# Redesigning a nanobody against a DUF2283 domain-containing protein

A tryptophan on a β-strand was the most distinctive residue of this site on a DUF2283 domain-containing protein. Around it lay aliphatic side chains and many acidic ones.

Target sequence: MIKYWKDVDILDIKLKEGKYEYSEEIAEGVILDVDERGEIISIEILDISKRLDDFVVEMITRQYLIEGGKEKAGVQI

Starting nanobody, the first template: QVQLQESGGGLEQAGDSLRLSCAASGLTFDTYADGWFRQAPGKEREFVAYIIWRSGTTYYTNSVKGRFTISRDNAKNTVYLQMNSLKPEDTAVYYCARSNTTLSSFIAGEADYWGQGTQVTVSS

Predicted starting complex, target first:
């Protein structure tokens, strides 16, 4: 499941279910979320609009937008 | 039990600075993250800033980037929000929050502990 948090410019990529334990920044603005088993359950990418071409950002916005802390209807994978 | 208490709110003029404090009492975990939310009159509560305890990594909502700085003092178990270049749009009740959760869940308002709030008013 992929969500784009427009107000904070974060792309959230949920990989699998797990009980969250901690986060680790593996590169500037690239966060891994790790569960209690040591498995990666999600990836969060900060400042995504500064990392990608404007066209790609527009595509992500159309498909995965989360605005104002609320999920937009029909935006899920 | 963890309790959070905000302080430092007040009335400021546009362009001024203000520092909010959030003192925590009770058990502190290395994996916790702290943050600030705000709620303006007639609006829903919104995420402002977040800091991860372990790494010290910070995140901000776009409207405050470059103006607000979140920090912590581990010895005092206190989190700060330095607010510079204040605007009338920053007027709100500011809440501190603490959670052991992902950044995305925190931004969505999923926090384990909340303070009572402190009012910040910015006049033009």
């Amino acid at each position: 499941m992929i969500k784009y948090w427009k107000d904070v410019d974060i792309l959230d990529i949920k990989l699998k279910e797990g009980k969250y334990e901690y986060s680790e920044e593996i590169a500037e603005g690239v966060i891994l979320d790790v569960d209690e088993r040591g498995e990666i359950i999600s990836i969060e990418i900060l400042d995504i609009s500064k990392r990608l071409d404007d066209f790609v950002v527009e595509m992500i916005t159309r498909q995965y937008l989360i605005e104002g802390g609320k999920e937009k209807a029909g935006v899920q994978i | 039990q963890v309790q959070l208490q905000e302080s430092g709110g007040g009335l400021e003029q546009a362009g001024d600075s203000l520092r909010l404090s959030c003192a925590a009492s009770g058990l502190t975990f290395d994996t916790y993250a702290d943050g600030w939310f705000r709620q303006a009159p007639g609006k829903e509560r919104e995420f402002v800033a977040y800091i991860i305890w372990r790494s010290g990594t910070t995140y901000y909502t776009n409207s405050v980037k470059g103006r607000f700085t979140i920090s912590r003092d581990n010895a005092k178990n206190t989190v700060y929000l330095q607010m510079n270049s204040l605007k009338p749009e920053d007027t709100a009740v500011y809440y501190c929050a603490r959670s052991n959760t992902t950044l995305s869940s925190f931004i969505a308002g999923e926090a384990d502990y909340w303070g009572q709030g402190t009012q910040v008013t910015v006049s033009s």

All structures and binding effects here came from computation rather than measurement. Numbering runs sequentially along each chain, without an antibody scheme.

At the start, the binder's CDR3 lay against target W5, V8, I10, D12, Y20, D33 and E44. CDR2 reached target E25, I31 and L46, while the framework met the target's K6–V8 loop, D47 and K70. Each candidate carried replacements in the binder and was compared with the template, the best design up to that point.

## 1. I107→V + A108→G

The predicted effect of I107→V + A108→G on binding was favorable. Both replacements trimmed CDR3 beside target W5. V107 kept target V8 but left W5, and G108 only grazed the ring. Binder S104 lost its hydrogen bond to W5, while binder Y59 gained contacts with target V8 and I10. Less bulk may have let the binder settle differently, though neither replacement was tested alone. This candidate became the template.

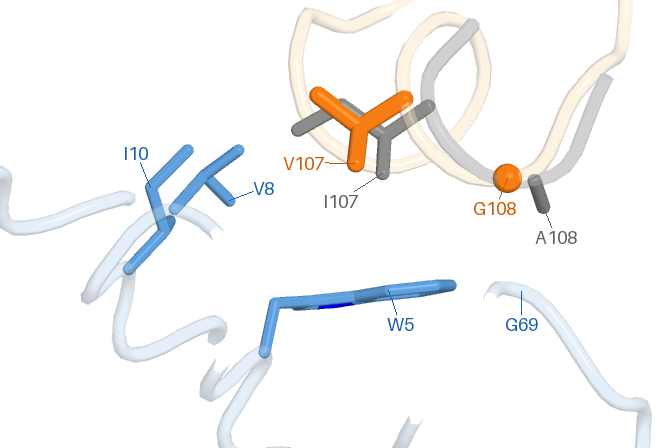
I107→V + A108→G near target W5, V8 and I10, with old side chains gray, new ones orange and target residues blue. Throughout, dashed lines are the polar contacts of just the one model drawn; the description keeps to bonds found in a majority of the models.

## 2. Y59→L + T102→G + L103→E

The Y59→L + T102→G + L103→E candidate was expected to bind far less tightly than the template. In CDR2, Y59 had touched target V8, I10, L46 and D47. In CDR3, T102 had rested on target Y20 and D33, and L103 on target I10 and L46. No reliable pose emerged afterward. Stripping this packing and putting a carboxylate against hydrocarbon were plausible causes, but could not be separated.

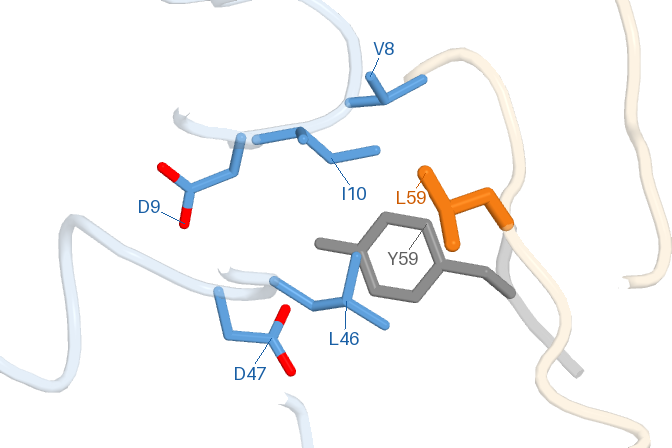
Y59→L beside target V8, I10, L46 and D47.

## 3. N100→M

N100→M was predicted to bind less avidly than the template. The CDR3 asparagine had lain against target Y20, which methionine hardly reached. The pose moved, and binder Y59 lost target I10 and D47. Extra hydrophobicity apparently offered nothing without a good fit.

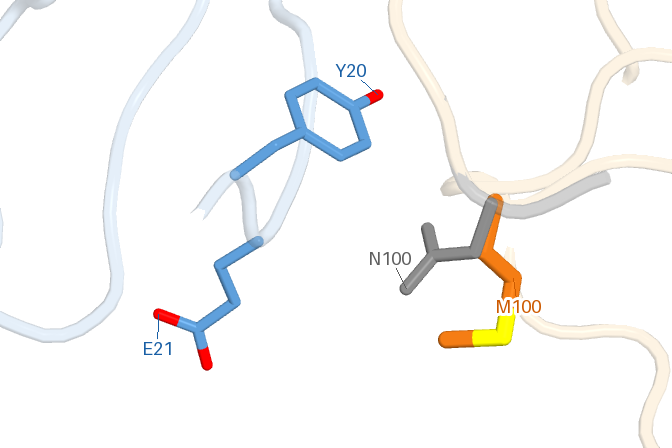
N100→M beside target Y20 and E21.

## 4. S104→T

The thing to know about S104→T was that it left the modelled interaction about as strong as before. Threonine preserved this CDR3 position's hydroxyl, its packing on target W5 and D12, and its hydrogen bonds to target E44. It also bonded to D12, but the added contact brought no clear benefit, so serine stayed.

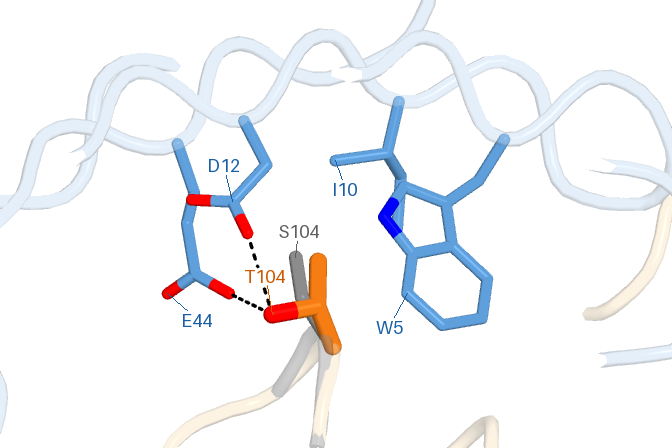
S104→T among target W5, I10, D12 and E44.

## 5. N100→K + T101→V

With N100→K + T101→V, predicted affinity was neither gained nor lost. Lysine kept the contact with target Y20 and formed a salt bridge with target E21, while its CDR3 neighbor at 101 only brushed Y20 in either form. The charges were complementary, but the pair was not kept.

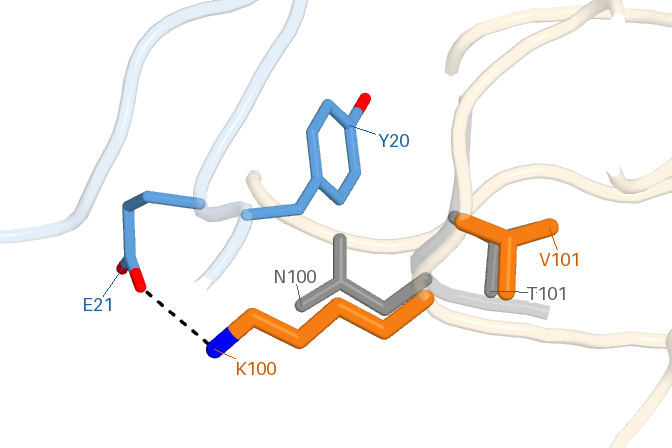
N100→K + T101→V near target Y20 and E21.

## 6. L103→F + S104→D

Making L103→F + S104→D lowered predicted binding. Phenylalanine held target I10 but traded target L46 for E44. Aspartate gained a salt bridge with target K3 and a hydrogen bond to W5, yet lost the bonds to E44 and sat close to target D12. Repulsion between carboxylates may have outweighed the gains, although the larger ring could also have contributed.

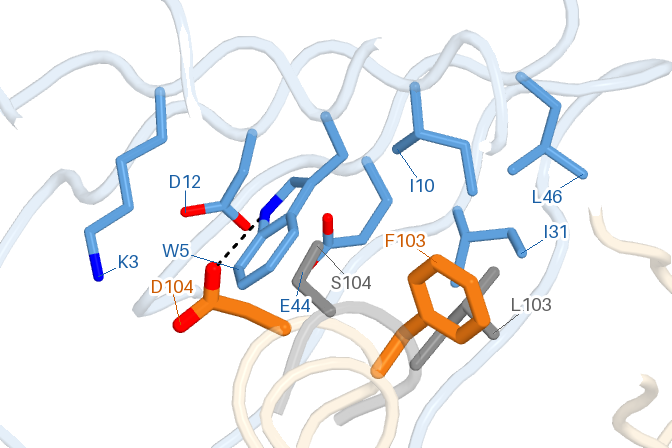
L103→F + S104→D among target K3, W5, I10, D12 and E44.

## 7. S55→N

The computed verdict on S55→N was neutral. This CDR2 serine had no lasting target contact, and asparagine only skimmed target E25. The position seemed too peripheral to matter, and the template was unchanged.

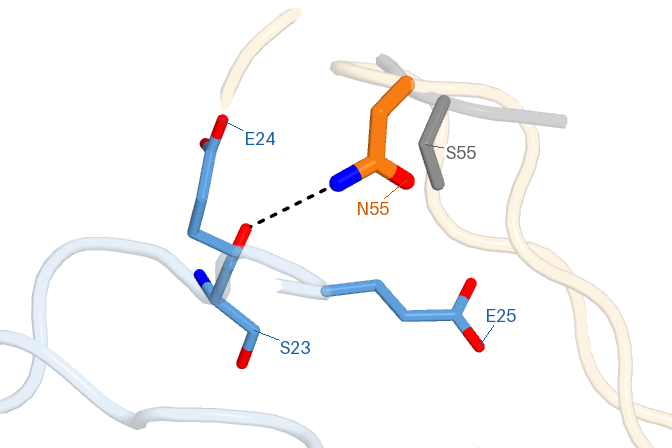
S55→N near target S23, E24 and E25.

## 8. Y32→N + T57→S + T101→V

Taken together, Y32→N + T57→S + T101→V were predicted to tighten binding. In CDR1, N32 came lightly against target Y20 and E21, where tyrosine had made no stable contact. In CDR2, S57 gave up threonine's hydrogen bond to target E25, and V101 remained marginal. Binder Y59 moved from target V8 and I10 to I31, and binder E46 approached the like-charged target D7. These contacts did not clearly explain the gain, but all three replacements entered the template.

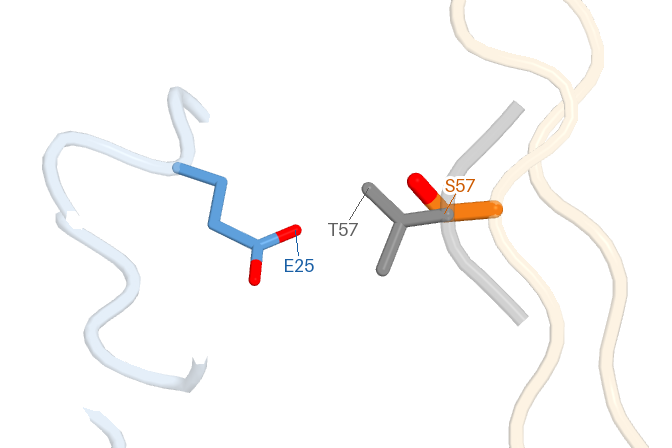
T57→S beside target E25.

## 9. L103→I

The L103→I candidate was predicted to bind less well than the template. Leucine had packed against target I10, whereas isoleucine met target E44 instead, adding a backbone hydrogen bond. Binder Y59 also lost target I31. Since the two side chains are isomers, shape was the likely issue: branching nearer the backbone seemed to spoil the hydrophobic fit.

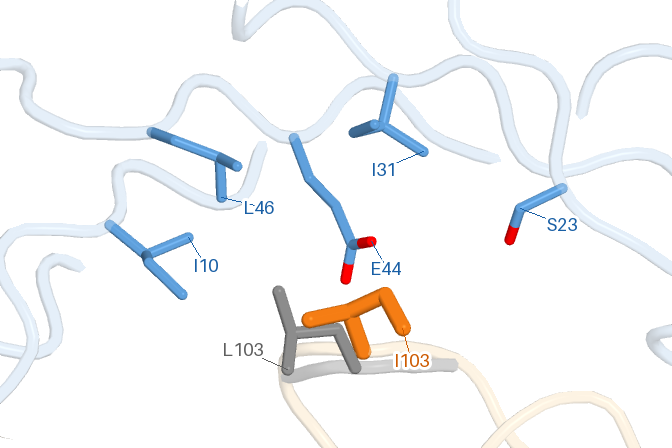
L103→I among target I10, I31, E44 and L46.

## 10. S104→L + G108→K

In the model, S104→L + G108→K weakened the interaction. Leucine added packing on target I10 but could not supply serine's side-chain hydrogen bond to target E44. Lysine lay on target W5, which glycine had scarcely touched. The binder shifted, pulling its F47 off target V8 and its Y59 off target I31. Added bulk at either position may have displaced it.

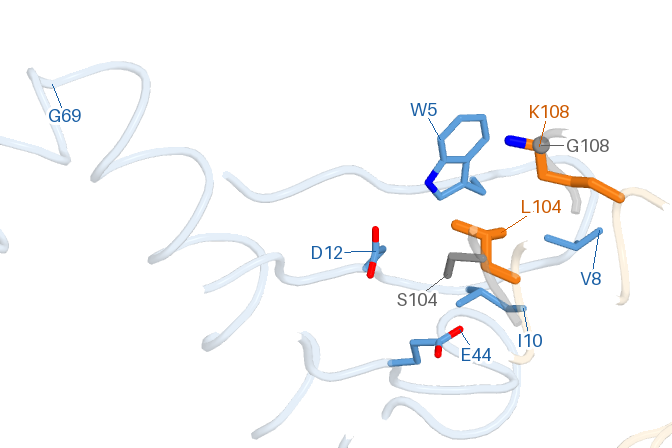
S104→L + G108→K around target W5, I10, D12 and E44.

## 11. L103→I + S104→D

As a result of L103→I + S104→D, much predicted affinity was lost. I103 again left target I10, now for I31 and E44. D104 bonded to target W5 but lost the side-chain bond to E44 and crowded the negative charge of target D12. The drop exceeded that of L103→I alone, suggesting that aspartate carried a cost of its own.

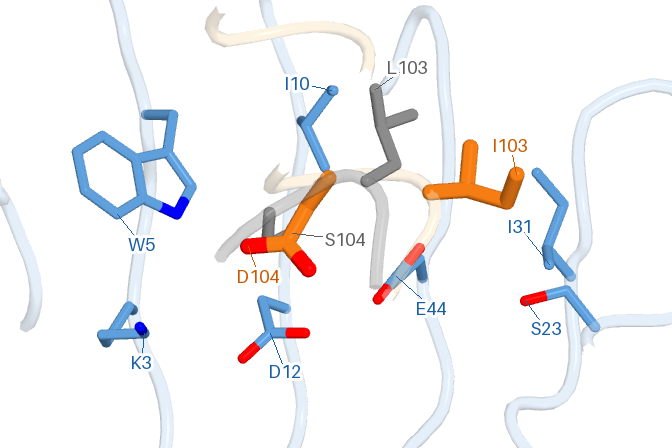
L103→I + S104→D among target W5, I10, D12, I31 and E44.

## 12. N32→S + Y59→S + S104→L

When N32→S + Y59→S + S104→L were made, predicted binding fell sharply. Position 32 stayed peripheral. S59 bonded to the backbone of target V8 but surrendered tyrosine's packing on target I31 and L46, and L104 again lacked the side-chain bond to target E44. The pose changed. Losing both the ring and the hydroxyl at 104 probably mattered, in unknown proportions.

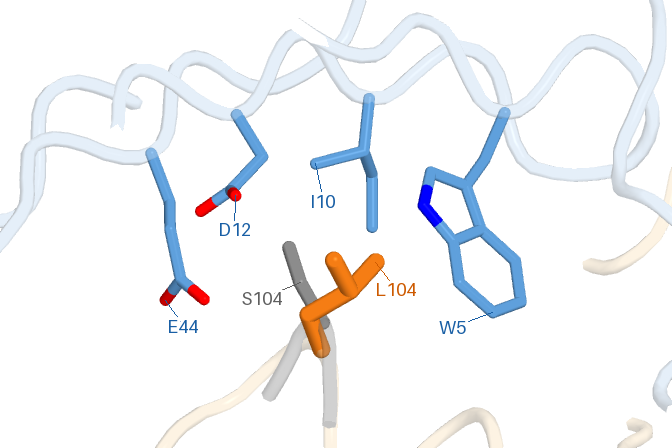
S104→L among target W5, I10, D12 and E44.

## 13. T102→K + V107→K

The prediction for T102→K + V107→K was strongly unfavorable. K102 retained target Y20 and D33 and added a salt bridge with target D12. K107 exchanged target W5 for I10 while keeping V8, placing a charged residue on a hydrophobic patch. The binder moved, and its F47 and Y59 lost target V8 and I31. An acidic target evidently did not welcome lysine everywhere.

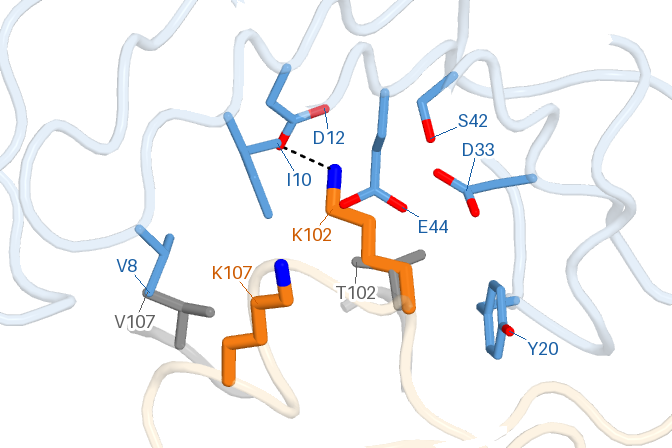
T102→K + V107→K near target V8, I10, D12, Y20 and D33.

## 14. N100→K + G108→Q

The N100→K + G108→Q candidate was expected to bind about as tightly as the template. K100 again paired with target E21. Glutamine made fuller contact with target W5 than glycine had, but binder V107 lost that ring. Gains and losses may have cancelled, and the pair was set aside.

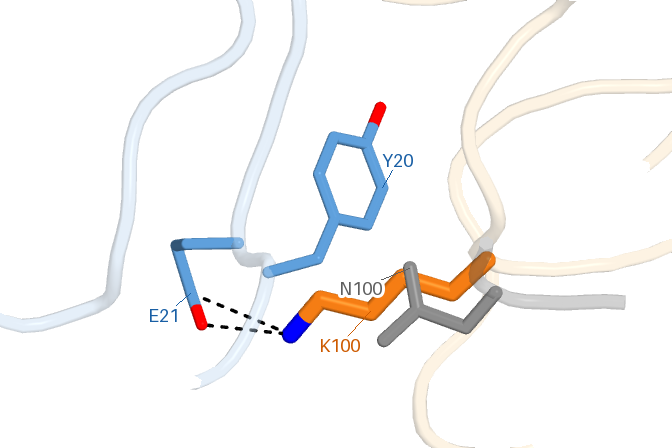
N100→K beside target Y20 and E21.

## 15. R54→V + S57→Q

R54→V + S57→Q was predicted to bind with much the same avidity as the template. In CDR2, valine dropped arginine's faint contacts with target Y22 and S23, while glutamine restored a hydrogen bond to target E25. That bond seemed to count for little, and neither replacement was retained.

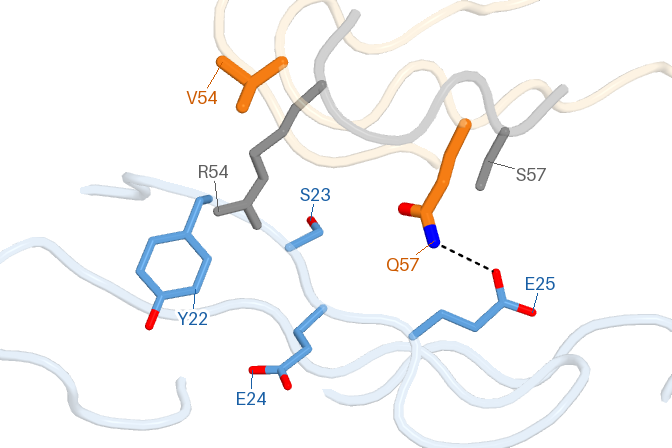
R54→V + S57→Q near target Y22, S23 and E25.

## 16. N100→K

On its own, N100→K strengthened the modelled interaction and entered the template. Like asparagine, lysine rested on target Y20, but it also reached target E21 and formed a salt bridge, a likely source of the gain. Comparison with candidate 14 suggested that Q108 had masked this benefit. Candidate 5 had made the same bridge on an earlier template without gain, so context seemed to matter.

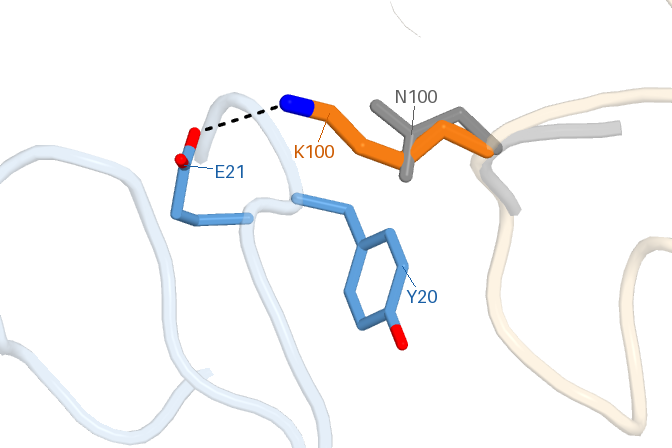
N100→K with target Y20 and E21.

## 17. A111→V

With A111→V, predicted affinity was lost. Neither side chain at this CDR3 position made lasting contact with the target, so contacts offered no explanation. An indirect effect on loop shape was possible, and alanine stayed.

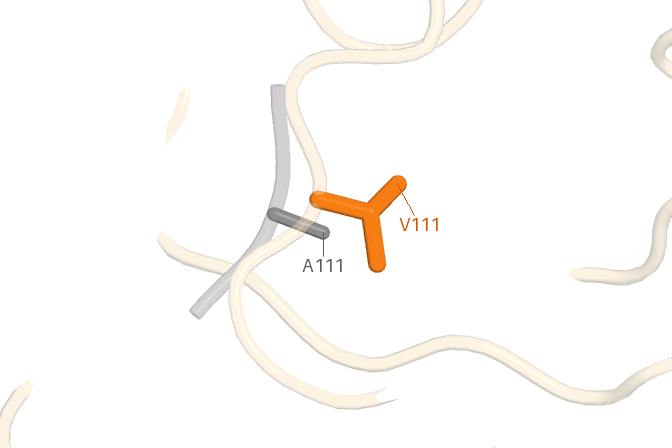
A111→V, with no target residue close enough to be drawn.

## What the predictions favored

Candidate 16 was the best design overall, carrying Y32→N + T57→S + N100→K + T101→V + I107→V + A108→G. It was predicted to bind far better than the starting nanobody, with moderate confidence in the modelled interface.

Final sequence: QVQLQESGGGLEQAGDSLRLSCAASGLTFDTNADGWFRQAPGKEREFVAYIIWRSGSTYYTNSVKGRFTISRDNAKNTVYLQMNSLKPEDTAVYYCARSKVTLSSFVGGEADYWGQGTQVTVSS

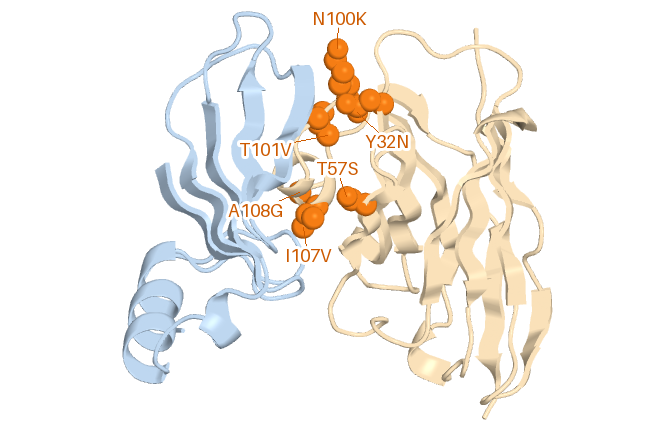
The final complex, with the target pale blue, the binder pale orange and side chains that differ from the start as orange spheres.

The predictions favored a closely fitted CDR3: lysine at 100 for target Y20 and E21, threonine at 102 against target Y20 and D33, and leucine at 103 on target I10. Position 104 suited a small hydroxyl side chain, serine or threonine, between target W5, D12 and E44. Valine at 107 and glycine at 108, introduced together, suited the surface around target W5 and V8.

Outside CDR3, the favored design kept Y59 on target I31 and L46, although that tyrosine was only ever replaced alongside other residues. Untested framework positions completed the interface: binder F47 on target V8, T61 and N62 on the backbone of target D7, and K65 paired with target D47.

The predictions argued against isoleucine at 103, methionine at 100, valine at 111 and an acid at 104 beside target D12. Evidence from combined replacements also discouraged leucine at 104, bulk at 108, charge at 103 or 107, and loss of the ring at 59. A new salt bridge was favored only where the surrounding packing survived.